Client: What chemical problem does this site pose?

Consultant: It is a helical surface where hydrophobic side chains lie among lysines, an arginine and serines, so a binder has to cover greasy patches while accommodating positive charge. The target is large ribosomal subunit protein eL38 from Panagrolaimus. All structures and binding effects discussed here are computed predictions, not measurements.

Client: The target sequence is: MCKSRISNMPREVKEVKEFLILSRRKDAKYVTVKQNPDNVKFKLRCSKCLHTLVLKDKEKAGKFQSSLPKTLSIRYLK

The starting nanobody is: QVQLQESGGGTVQPGGSLKLSCSAAPELTDDNRSMGWFRQAPGQEREFVAGIEGLFDDTYYADSVKGRFTISRDNAMNAVYLQMNSVKAEDTAVYYCAAWDILADRNDPSGVDYWGQGTQVTVSS

Modelled complex:
Amino acid sequence: MCKSRISNMPREVKEVKEFLILSRRKDAKYVTVKQNPDNVKFKLRCSKCLHTLVLKDKEKAGKFQSSLPKTLSIRYLK
Amino acid sequence: QVQLQESGGGTVQPGGSLKLSCSAAPELTDDNRSMGWFRQAPGQEREFVAGIEGLFDDTYYADSVKGRFTISRDNAMNAVYLQMNSVKAEDTAVYYCAAWDILADRNDPSGVDYWGQGTQVTVSS
């Protein structure tokens, strides 16, 4: 929930479909992808919030990345 | 406009098998589509049968067909198949290929974006 005050604190999204819903919002700006040894983190920047999804299955993470709106810029972190 | 084309319908004996096919033309350009099958018997509402979710290719089945029907996809052919085994008289219906957004409720026909014209399956002695 991201309403009254803008916060830089990330919000963890626990479900893939919830992250996908958020990624389709008009105020979604870009997604940052970070590959870690045992997971992949997706961070969606919206106007007021940063939403984080962590997927431990790297194959599913790759398929999920392909399902994100084509209009979103994708950035990669080391 | 996407058009879904079913094939493979016909008459089959109880306990027999039948395979339905569905292809999209032109191919679906929205990467987030699930595909599957609904059916409608006379005097009844259209009901979900089986589907493949577009995100991770998970399969889902109505309880009435679970264990008897198998859904599969051929991504190269943009096609979906329904293998119907151990068919029963209550499987008699018009079977519709359908495509819907992965966020739509698969059990709700009103959420379907594209329908095929339907193919008749008749299970009779």

How do they meet?

Consultant: In the binder's CDR2, L55 and F56 rest against target V16 and F64, with F56 also reaching K60 and K63. In CDR3, L103 lies against target K17, L20, I21 and R24, while I102 touches L20 and hydrogen-bonds to K17 through its backbone. Binder E53, D57 and D101 form salt bridges with target K17, K63 and R24, respectively. In CDR1, N32 hydrogen-bonds to the backbone of target S67.

Client: Each round builds on the best design so far, the parent. What does S34I/G111R do?

Consultant: Computed binding is essentially unchanged, so the parent stays. Neither position, in CDR1 and CDR3 respectively, holds a steady target contact before or after. Elsewhere, target K63 trades its salt bridge with binder D57 for backbone hydrogen bonds with binder G54 and L55, among other shifts that may cancel out.

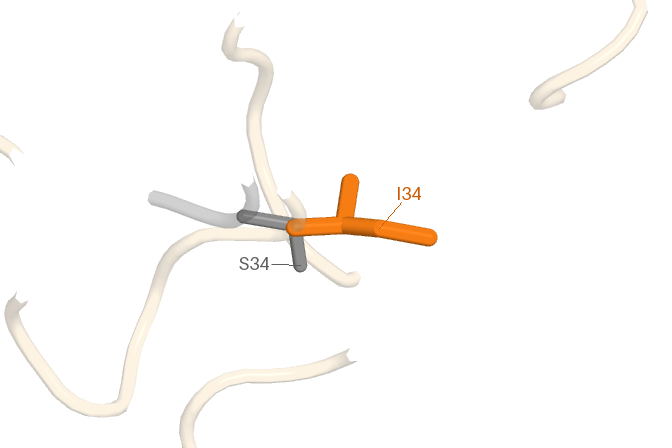
S34I is shown with the old side chain gray and the new one orange; target residues, blue in close-ups, are too distant to appear. Only one of the repeated predictions is pictured each time, with dashes for its possible hydrogen bonds; the text follows the consensus of the predictions, so the two can differ.

Client: What about E53P/L103Y?

Consultant: Computed binding goes down sharply, and the variant has no reliable placement on the target. Proline removes the charge that pairs with target K17 and constrains the backbone. Tyrosine may be too bulky for leucine's place beside target L20 and I21. Either could be responsible.

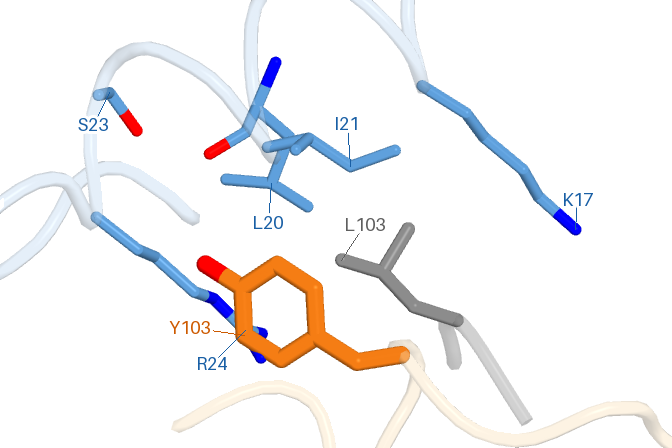
L103Y is overlaid on the parent's pose beside target K17, L20, I21 and R24.

Client: And N32L/F56I?

Consultant: This is a much poorer predicted binder, with no dependable pose. Leucine's side chain cannot make asparagine's hydrogen bond to target S67, and isoleucine probably covers less of target V16 and F64 than the broad phenylalanine ring does.

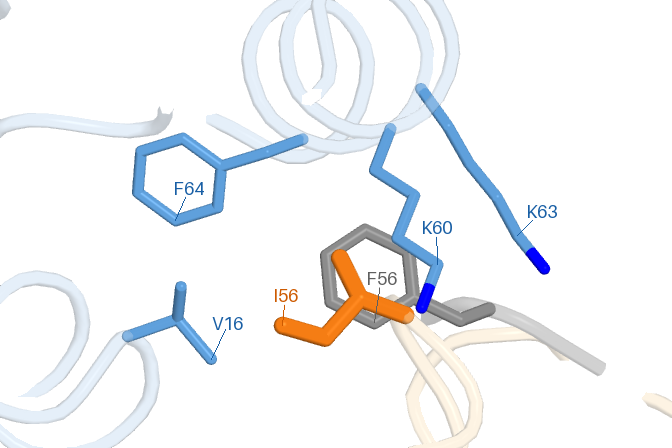
F56I is shown with target V16, K60, K63 and F64.

Client: How does E53Q/D101L/I102A fare?

Consultant: Computed binding drops steeply. The variant's placement is uncertain, but the substitutions remove the acids that pair with target K17 and R24 and shorten the side chain against target L20. Lost charge pairing is a plausible cause, though it cannot be separated from lost packing.

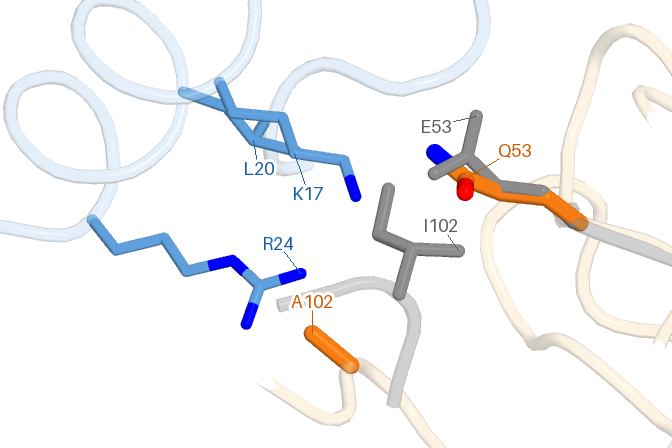
I102A and E53Q are overlaid on the parent's pose near target K17, L20 and R24.

Client: What happens with E53I/F56R?

Consultant: It makes a far poorer predicted binder, lacking a credible docked arrangement. CDR2 gives up its acid facing target K17 and puts a positive charge where its ring meets target K60 and K63. Both changes seem ill suited to a lysine-rich surface.

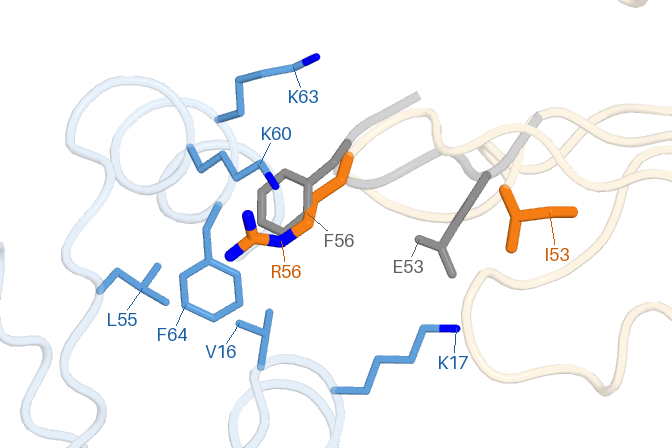
F56R and E53I are overlaid on the parent's pose with target V16, K17, K60, K63 and F64.

Client: And F56Q/D101W?

Consultant: Computed binding again goes far down, leaving no trustworthy pose. Glutamine offers a polar amide to the hydrophobic patch at target V16 and F64. Tryptophan can stack against arginine, but cannot reproduce the salt bridge to target R24. The starting design remains the parent.

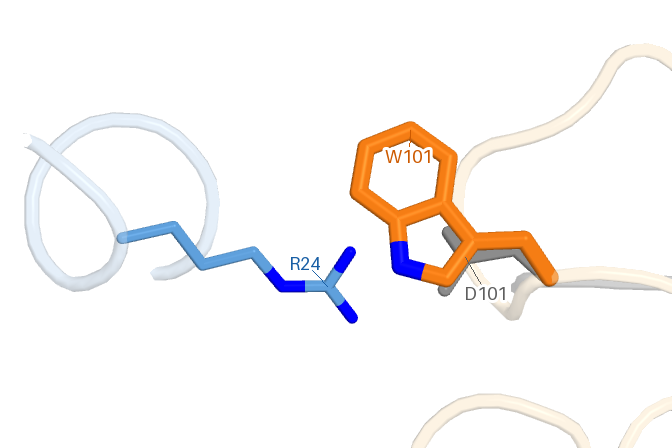
D101W is overlaid on the parent's pose beside target R24.

Client: What does G54N/W100L give?

Consultant: A better predicted binder, which becomes the parent. In CDR2, N54 only grazes target K63, where glycine has no steady contact. Position 100 in CDR3 has no lasting contact as either residue.

The larger changes lie elsewhere. Target K63 switches its salt bridge from binder D57 to D31, binder L55 leaves target V16 and gains K63, and binder I102 exchanges its hydrogen bond to K17 for packing against it. The loops may be settling differently, but neither substitution can take sole credit.

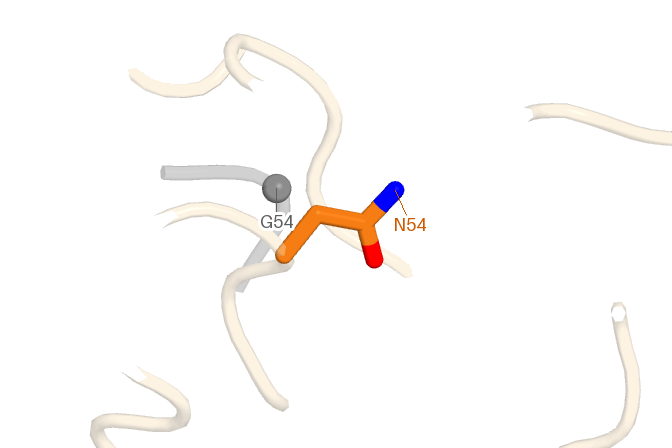
G54N is shown with no target residue near enough to draw.

Client: How about Y60V/L103I?

Consultant: Computed binding falls a long way, and no convincing pose emerges. In the parent, Y60 of CDR2 just brushes target K17, whereas L103 nestles against K17, L20, I21 and R24. Isoleucine branches closer to the backbone and may fit poorly there, although losing the tyrosine could matter too.

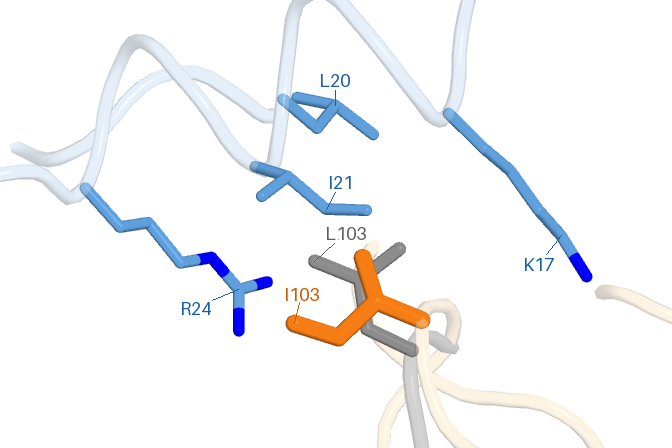
L103I is shown with target K17, L20, I21 and R24.

Client: And E53L/L103N?

Consultant: That variant is a much poorer predicted binder and cannot be placed reliably. It offers a hydrophobic side chain to charged target K17 and a polar one to hydrophobic L20 and I21, probably a mismatch in both places.

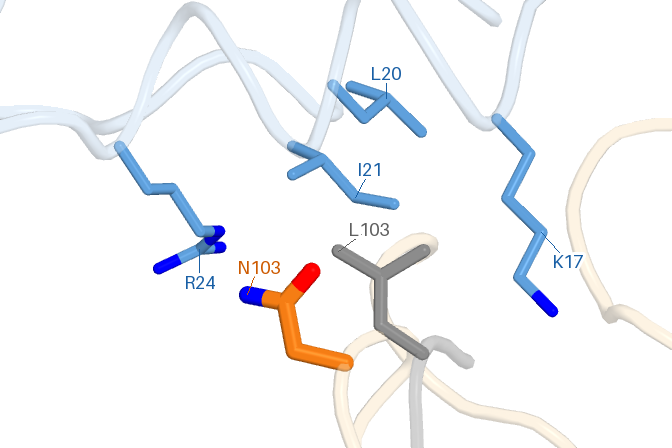
L103N is shown with target K17, L20, I21 and R24.

Client: What comes of D31P/S110A?

Consultant: Computed binding goes up, and both substitutions carry forward. In CDR1, D31 gives up a salt bridge to target K63 and a hydrogen bond to S66. Proline instead sits against target S66 and S67, and binder N32 gains packing with S67. Its rigid ring may steady the loop. Position 110 in CDR3 has no steady contact either way, but an indirect contribution remains possible.

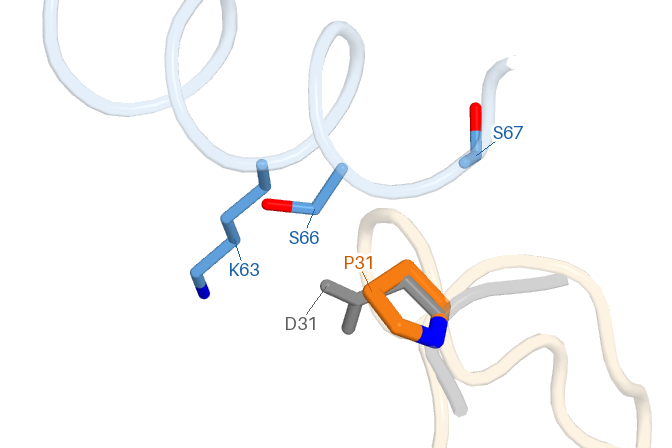
D31P is shown with target K63, S66 and S67.

Client: And S34T/N107R/G111R?

Consultant: It is a better predicted binder and takes over as parent. None of these positions, 34 in CDR1 and the others in CDR3, steadily touches the target before or after. Binder N32, however, gains hydrogen bonds to target R24 and the S67 backbone, suggesting an indirect effect on CDR1. The contacts do not reveal which substitution matters, and G111R also appears in the neutral first round.

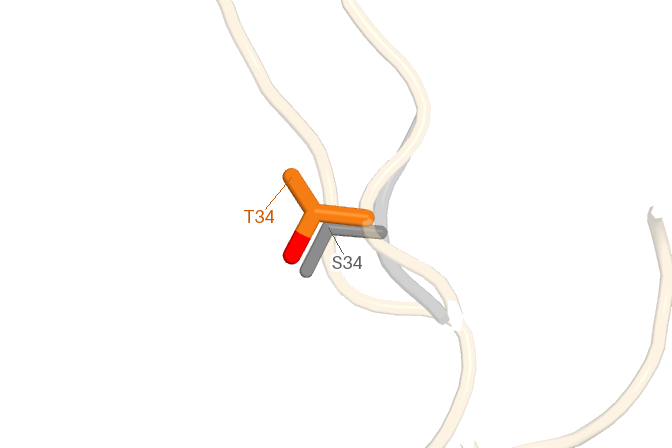
S34T is shown with no target residue within drawing distance.

Client: What about F56N/Y60G/D101Y?

Consultant: Computed binding goes down heavily, with the pose unresolved. The binder loses its ring against target V16 and K60, its light touch on K17 and its acid facing R24. Glycine may also loosen CDR2, so several causes are plausible.

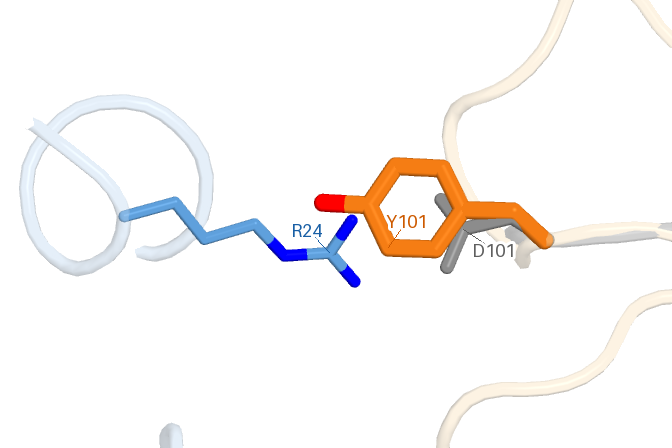
D101Y is overlaid on the parent's pose next to target R24.

Client: How does F56I/I102D/L103I compare?

Consultant: It is a far poorer predicted binder, without a well-defined placement. The parent's I102 only skims target K17, L20 and R24, and an acid near those basic residues evidently does not rescue this combination. F56I and L103I each recur from earlier losses, suggesting that shape matters as well as hydrophobicity.

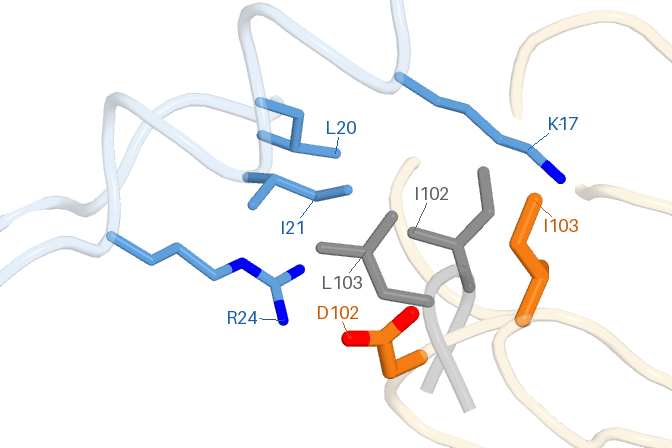
L103I and I102D are overlaid on the parent's pose with target K17, L20, I21 and R24.

Client: And Y60F/D101K/L103M?

Consultant: A large fall in computed binding follows, and the pose is uncertain. Lysine would turn attraction to target R24 into repulsion, making it the obvious suspect. Still, the lost hydroxyl near target K17 and the more flexible methionine beside L20 and I21 may contribute.

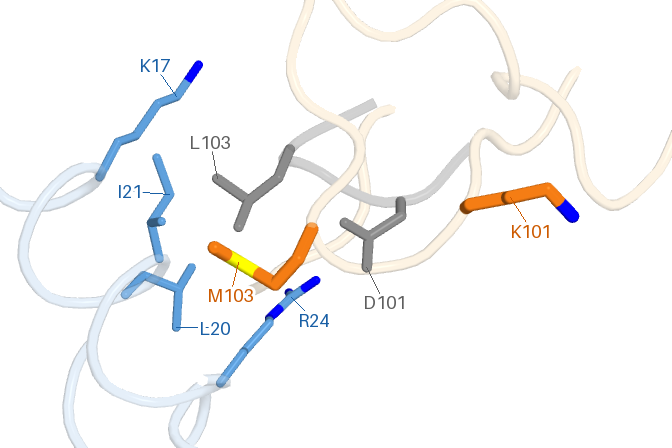
L103M and D101K are overlaid on the parent's pose near target K17, L20, I21 and R24.

Client: What does D57G/D113A do?

Consultant: Computed binding goes down sharply, with no reliable pose. The contacts do not explain this, since neither D57 in CDR2 nor D113 in CDR3 steadily engages the target in the parent. These acids might support loop shape or overall attraction to a basic surface.

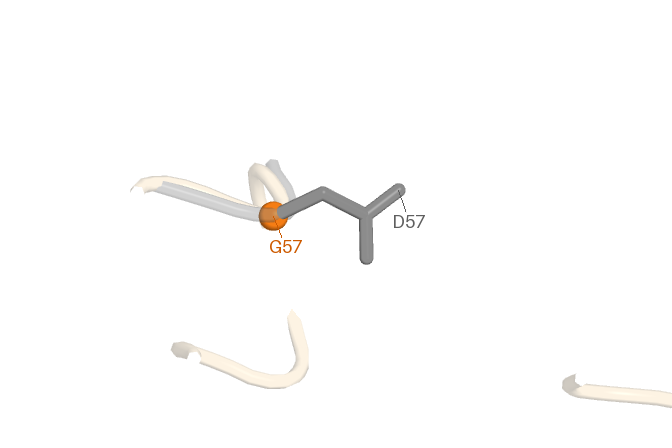
D57G is overlaid on the parent's pose, with no target residue close enough to show.

Client: And N32Y/F56Y/I102L?

Consultant: The result is a much poorer predicted binder, so the parent stays. Y32 still touches target S67 but loses the hydrogen bonds to its backbone and to R24. Y56 keeps target K60 and adds a hydrogen bond to its backbone, yet leaves V16. L102 settles against target K17. The new contacts apparently fail to make up for those lost.

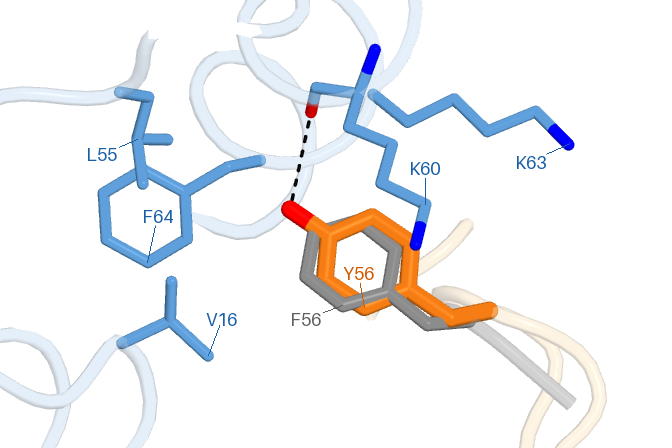
F56Y is shown with target V16, K60, K63 and F64.

Client: Which design is best overall?

Consultant: The one carrying D31P/S34T/G54N/W100L/N107R/S110A/G111R. It is a far better predicted binder than the start, although its modelled interface is only moderately confident.

Its sequence is: QVQLQESGGGTVQPGGSLKLSCSAAPELTDPNRTMGWFRQAPGQEREFVAGIENLFDDTYYADSVKGRFTISRDNAMNAVYLQMNSVKAEDTAVYYCAALDILADRRDPARVDYWGQGTQVTVSS

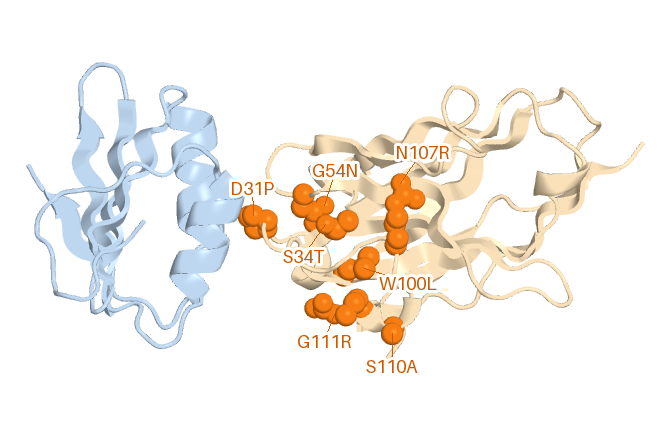
The final complex shows the target in pale blue, the binder in pale orange and the side chains that differ from the start as orange spheres.

Client: So what does this target want from a binder?

Consultant: The predictions favor hydrophobic packing flanked by acids. Binder L103 covers target K17, L20, I21 and R24, binder F56 lays its ring on V16 and K60, and binder L55 meets K63 and F64. The acids E53 and D101 pair with target K17 and R24. In CDR1, P31 rests on target S67, while the small amide of N32 hydrogen-bonds to that residue's backbone and to R24.

They disfavor combinations that remove those acids, replace F56 or L103 even with similar residues, or strip D57 and D113 together. Binder R73, in the framework, and R106 already sit near target K63 and K17, respectively, so more positive charge there warrants caution. No substitution is tested alone, but the predicted gains all come from keeping the central side chains and adjusting the loop positions around them.